# Minibinder design against a putative restriction endonuclease domain-containing protein from Anaerolineae

Target sequence: MVSQTRAITAEEFDRFVVQPQNMNRNFELVAGEIVEKMVSNSRSSIIALWIMSRVAVFVDEHDLGWTSGADGGYMVSGERYIPDGAFLSKARYSAMPTEAYTSVAPDLALEVLSPTDEDEVIRVKISNYLAAGTMVWVVDPGKRVEVHRMGQPVKILLADDTLDGEAVLPGFRLSAQAILSK

Starting binder sequence: GIMKYKLIKSNDPNAKAELYLEGNRLYLWLETEDGESAFYVAEDEDNIYLKMDEIEVTVEFMGKEYDLTFERIR

All structures were computed, and every shift in binding is a model's judgment of the predicted interface rather than a measurement.

## Trial 1: position 40

Changing Y to F at position 40 increased predicted affinity, and the variant became the incumbent. Both rings, on the binder's fourth strand, only grazed the target's helical S127 and A131. The hydroxyl may have been a burden with no hydrogen-bond partner, but the contacts did not show why.

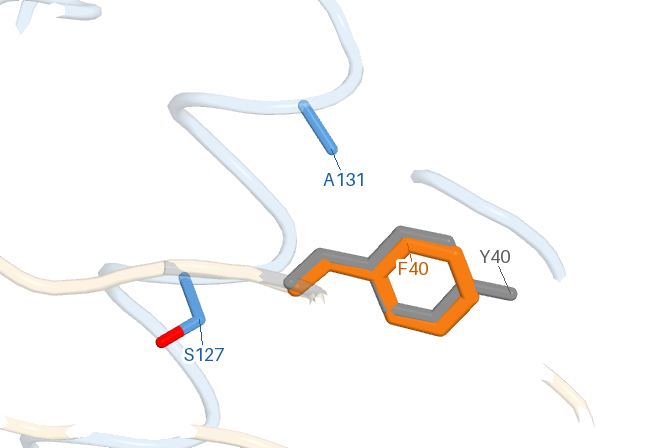
Y to F at position 40 near target S127 and A131, with the old side chain gray, the new one orange and target residues blue. Only one of the repeated predictions is pictured each time, with dashes for its possible hydrogen bonds; some don't hold up in repeat predictions, and the text doesn't count them.

## Trial 2: position 22

E to R at position 22 was computed to be favorable and was kept. On the second strand, the glutamate had hydrogen-bonded to the backbone of target G32 but lay near the like charge of target E79. Arginine preserved the packing against target A31 and formed a salt bridge with target E33. Trading repulsion for attraction probably suited this acidic region.

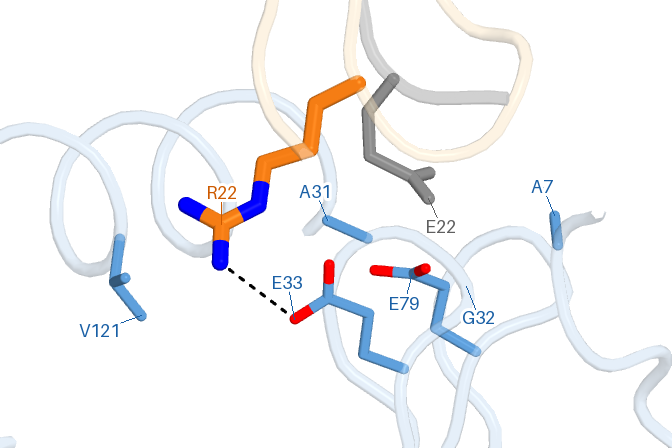
E to R at position 22, with target A31, G32, E33 and E79.

## Trial 3: position 61

With F to L at position 61, the binder was more likely to bind, by the model, and this change was also carried forward. Phenylalanine, on the fifth strand, had rested against Q152 and P153 in a target loop. Leucine reached G151 as well, and binder M62 gained a backbone hydrogen bond to that glycine. The smaller hydrophobic side chain apparently let the backbones meet.

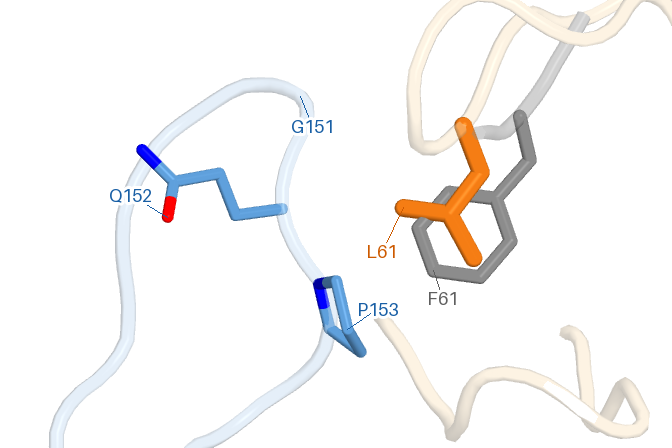
F to L at position 61, with target G151, Q152 and P153.

## Trial 4: position 25

R to K at position 25 decreased predicted affinity, so the incumbent stayed. From the third strand, either residue hydrogen-bonded to target N128 and the backbone of target S77. The unchanged bonds left the preference for arginine unexplained.

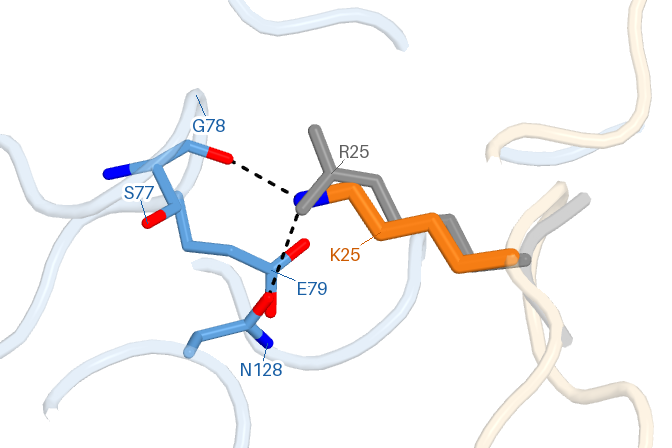
R to K at position 25, with target S77, G78, E79 and N128.

## Trial 5: positions 20, 24 and 50

Y to Q at position 20, N to G at position 24 and L to A at position 50 together raised predicted affinity, giving a new incumbent. Tyrosine on the second strand had only brushed the target helix at E120, R123 and V124, whereas glutamine hydrogen-bonded to E120. Loop positions 24 and 50 had little or no target contact before or after.

Binder W29 also gained packing on target V124 and a hydrogen bond to S127, while binder A38, F39 and F40 lost some contact with that helix. A slimmer residue at 20 may have let W29 settle, but no change was tested alone.

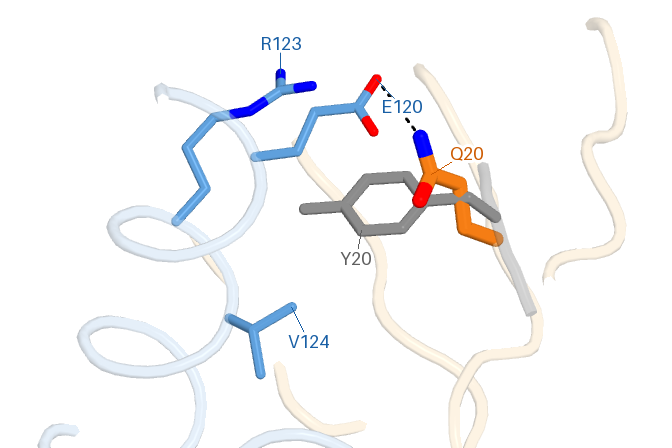
Y to Q at position 20, with target E120, R123 and V124.

## Trial 6: position 61

Predicted affinity fell sharply with L to A at position 61, and leucine was retained. Where leucine had covered target G151, Q152 and P153, alanine only skimmed G151. A methyl group was probably too short to pack against this loop.

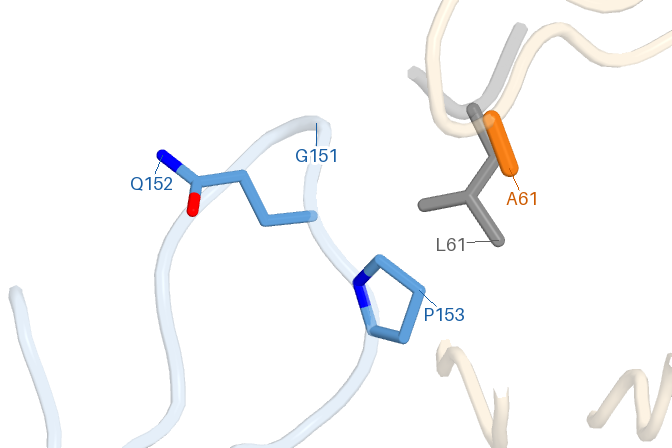
L to A at position 61, with target G151, Q152 and P153.

## Trial 7: positions 1, 27 and 39

Combining G to A at position 1, Y to R at position 27 and F to H at position 39 was computed to be strongly unfavorable, and the incumbent stood. The model could not place this binder reliably. Binder Y27, on the third strand, had lain against target V124, S127 and N128 and hydrogen-bonded to N128, while binder G1 and F39 had been marginal contacts. Losing the tyrosine was a plausible cause, though not an isolated one.

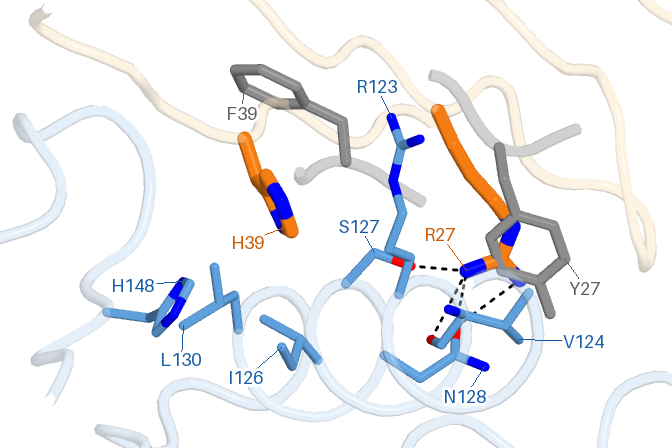
Y to R at position 27 and F to H at position 39, with target R123, V124, S127 and N128.

## Trial 8: position 61

L to K at position 61 made the binder much less likely to bind, by the model, and was dropped. Of leucine's partners, lysine kept only target P153, and binder W29 lost its bond to target S127. A new salt bridge from binder E36 to target R123 did not compensate. Alongside the alanine result, this suggested that the site needed nonpolar bulk and that length alone was insufficient.

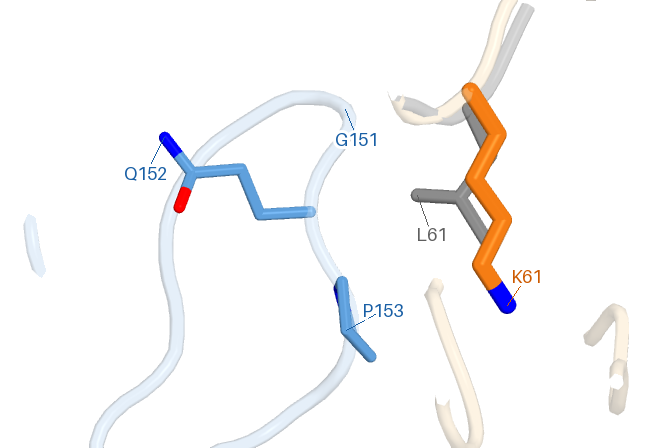
L to K at position 61, with target G151, Q152 and P153.

## Trial 9: position 29

W to E at position 29 caused a large decrease in predicted affinity, leaving the incumbent in place. From the third strand, tryptophan had packed against target R123 and V124 and hydrogen-bonded to S127 and the R123 backbone. Glutamate offered only a salt bridge with R123, and the backbone bond from binder E36 to target V154 disappeared. A charge pair seemed a poor substitute for a broad ring that could both pack and donate a hydrogen bond.

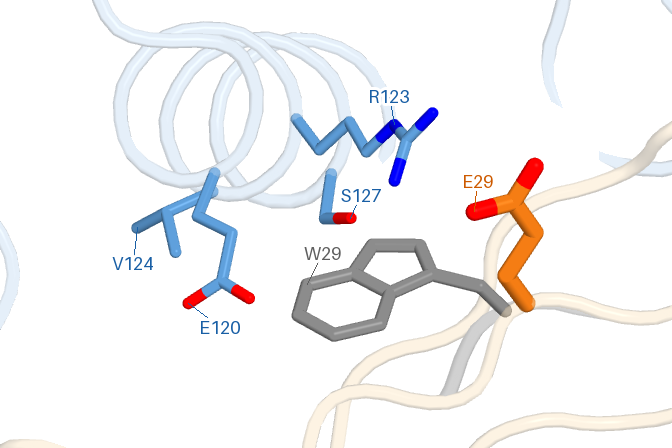
W to E at position 29, with target E120, R123, V124 and S127.

## Trial 10: positions 1, 22 and 25

G to R at position 1, R to L at position 22 and R to Q at position 25 were jointly computed to be very unfavorable and were discarded. In the incumbent, binder R22 lay against target A31 and V124, its salt bridge now going to E120; leucine kept only A31. Binder Q25 lacked arginine's bond to the target S77 backbone, and binder R1 found no lasting partner. Binder Q20 and W29 also lost hydrogen bonds, so the damage could not be traced to one change.

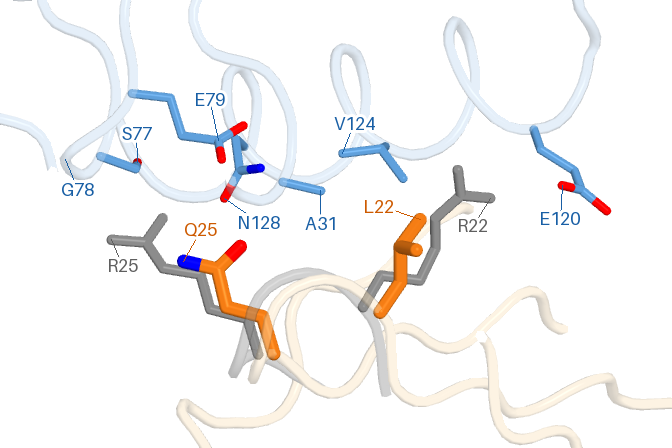
R to L at position 22 and R to Q at position 25, with target A31, S77, E79, E120 and V124.

## Trial 11: position 39

Predicted affinity decreased steeply with F to W at position 39, so phenylalanine stayed. It had made only glancing contact with target S127 from the fourth strand. Tryptophan packed against target R123, S127 and L130 and made a backbone bond to G151, but the binder shifted. Binder Y27 and W29 came off target V124, and binder R22 lost its salt bridge to E120. The larger ring apparently gained its contacts at the expense of more valuable ones.

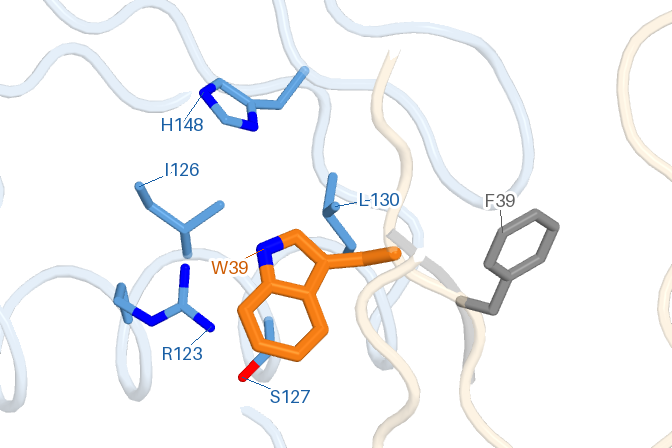
F to W at position 39, with target R123, S127 and L130 and the old binder overlaid on the variant's pose.

## Trial 12: position 25

The model judged the binder less likely to bind after R to G at position 25, and the change was not kept. Glycine lost the hydrogen bond to the target S77 backbone, and the binder docked differently. Arginine may have helped fix the orientation, although the lysine result showed that this bond was not the whole explanation.

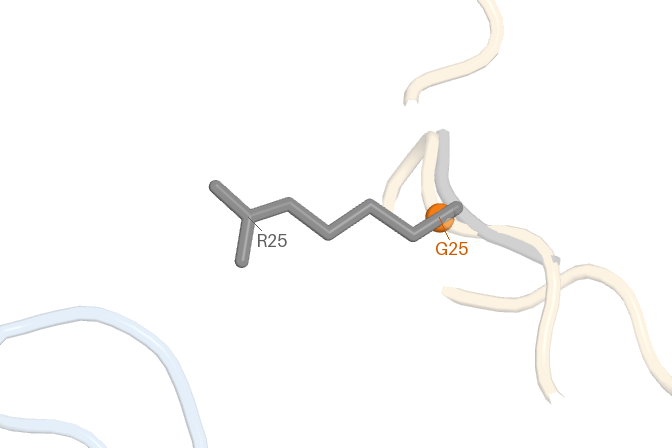
R to G at position 25, with the old binder overlaid on the variant's pose and no target residue near enough to draw.

## Trial 13: positions 27, 36 and 39

Y to I at position 27, E to R at position 36 and F to I at position 39 greatly decreased predicted affinity, and the incumbent remained. No trustworthy binding mode emerged. Isoleucine at 27 lacked both the ring that had covered target V124 and the hydroxyl available to N128, while arginine at 36 could have repelled target R123. As in trial 7, positions 27 and 39 changed together, so their effects could not be separated.

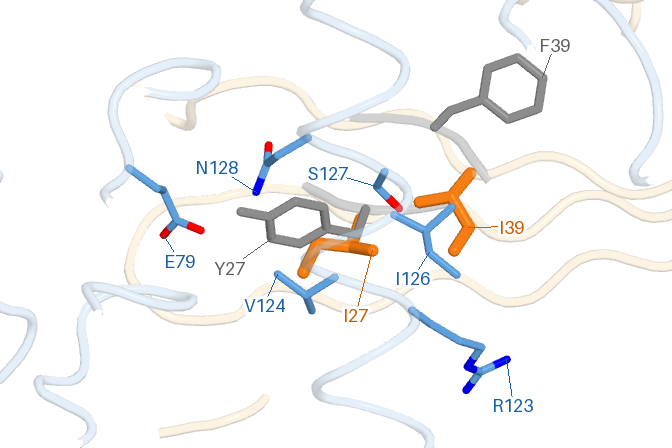
Y to I at position 27 and F to I at position 39, overlaid on the earlier design's pose with target R123, V124, S127 and N128.

## Trial 14: position 36

E to Y at position 36 left predicted affinity essentially unchanged and was not adopted. Both residues, on the fourth strand, made a backbone-to-backbone hydrogen bond with target V154. Tyrosine added packing against that valine without evident benefit, suggesting that the main chain mattered most here.

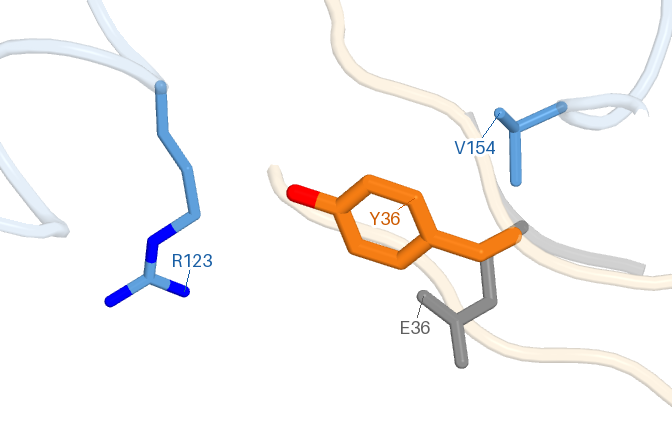
E to Y at position 36, with target R123 and V154.

## Trial 15: positions 22, 35 and 40

The binder became far less likely to bind, by the model, with R to Q at position 22, G to D at position 35 and F to V at position 40; none was kept. Binder Q22 held on to target A31 but lost V124 and the E120 salt bridge. Binder D35, in a loop, packed against target P153, and binder V40 met target S127 instead of A131. Binder Q20 and W29 again lost hydrogen bonds, hinting that R22 supported them, though the other changes could have contributed.

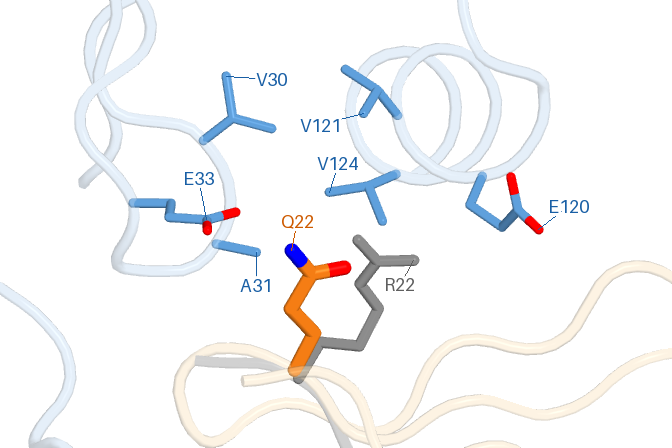
R to Q at position 22, with target A31, E33, E120 and V124.

## Trial 16: positions 22, 36 and 39

Together, R to Y at position 22, E to A at position 36 and F to L at position 39 lowered predicted affinity, and the incumbent held. Binder Y22 preserved the packing on target A31 and V124 but could form no salt bridge. Binder A36 kept the backbone bond to target V154, and the backbone of binder L39 bonded to target S127. Binder W29 again lost V124 and S127. The retained packing might explain why this loss was milder than in trials 10 and 15, but the accompanying changes differed.

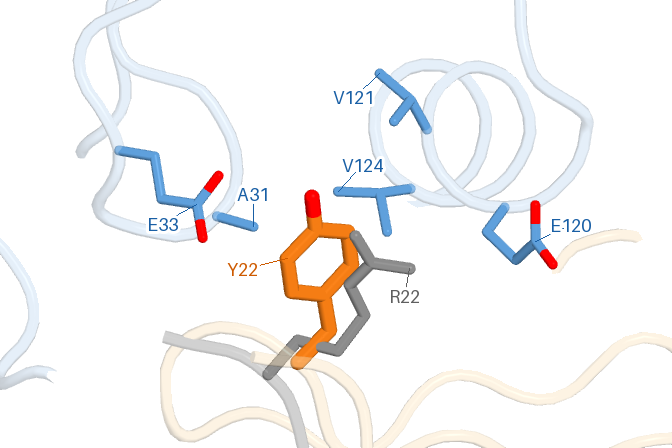
R to Y at position 22, with target A31, E33, E120 and V124.

## Final design and what the target wants

The best design came from trial 5. It carried Q20, R22, G24, F40, A50 and L61, had a confidently predicted interface and was much more likely to bind, by the model, than the starting binder.

Final binder sequence: GIMKYKLIKSNDPNAKAELQLRGGRLYLWLETEDGESAFFVAEDEDNIYAKMDEIEVTVELMGKEYDLTFERIR

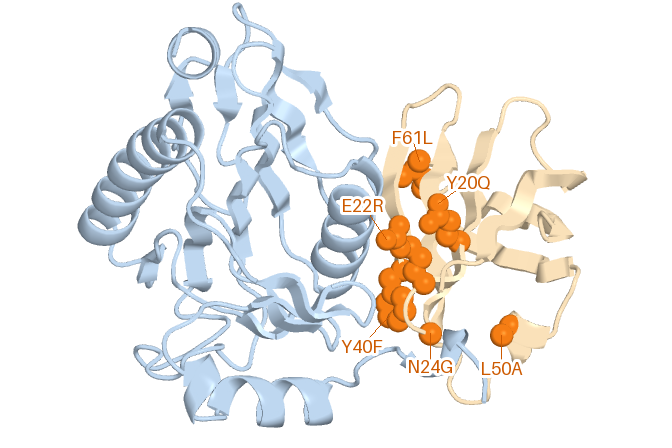
The final complex, with the target pale blue, the binder pale orange and side chains that differ from the start as orange spheres.

The predictions favored a binder sheet laid against the target helix from E120 to A131. Binder W29 and Y27 covered its middle with rings that also hydrogen-bonded, although only W29 was tested alone. Around them, binder K4, Q20 and R22 engaged target E120, binder E18 paired with target R123, and binder A38 and F40 lay against target S127 and A131. Arginine was preferred at binder positions 22 and 25, and phenylalanine over tyrosine at 40.

At the target's G151 to V154 loop, the model favored a medium-sized hydrophobic residue at binder position 61, leucine being the best tried, flanked by backbone hydrogen bonds from positions 36 and 62. Position 36 accepted glutamate and tyrosine about equally.

The predictions argued against an acid at binder position 22 or 29, a tiny or charged residue at 61, and extra bulk at 39. New contacts generally did not pay when they came with a loosening of W29 from the target helix.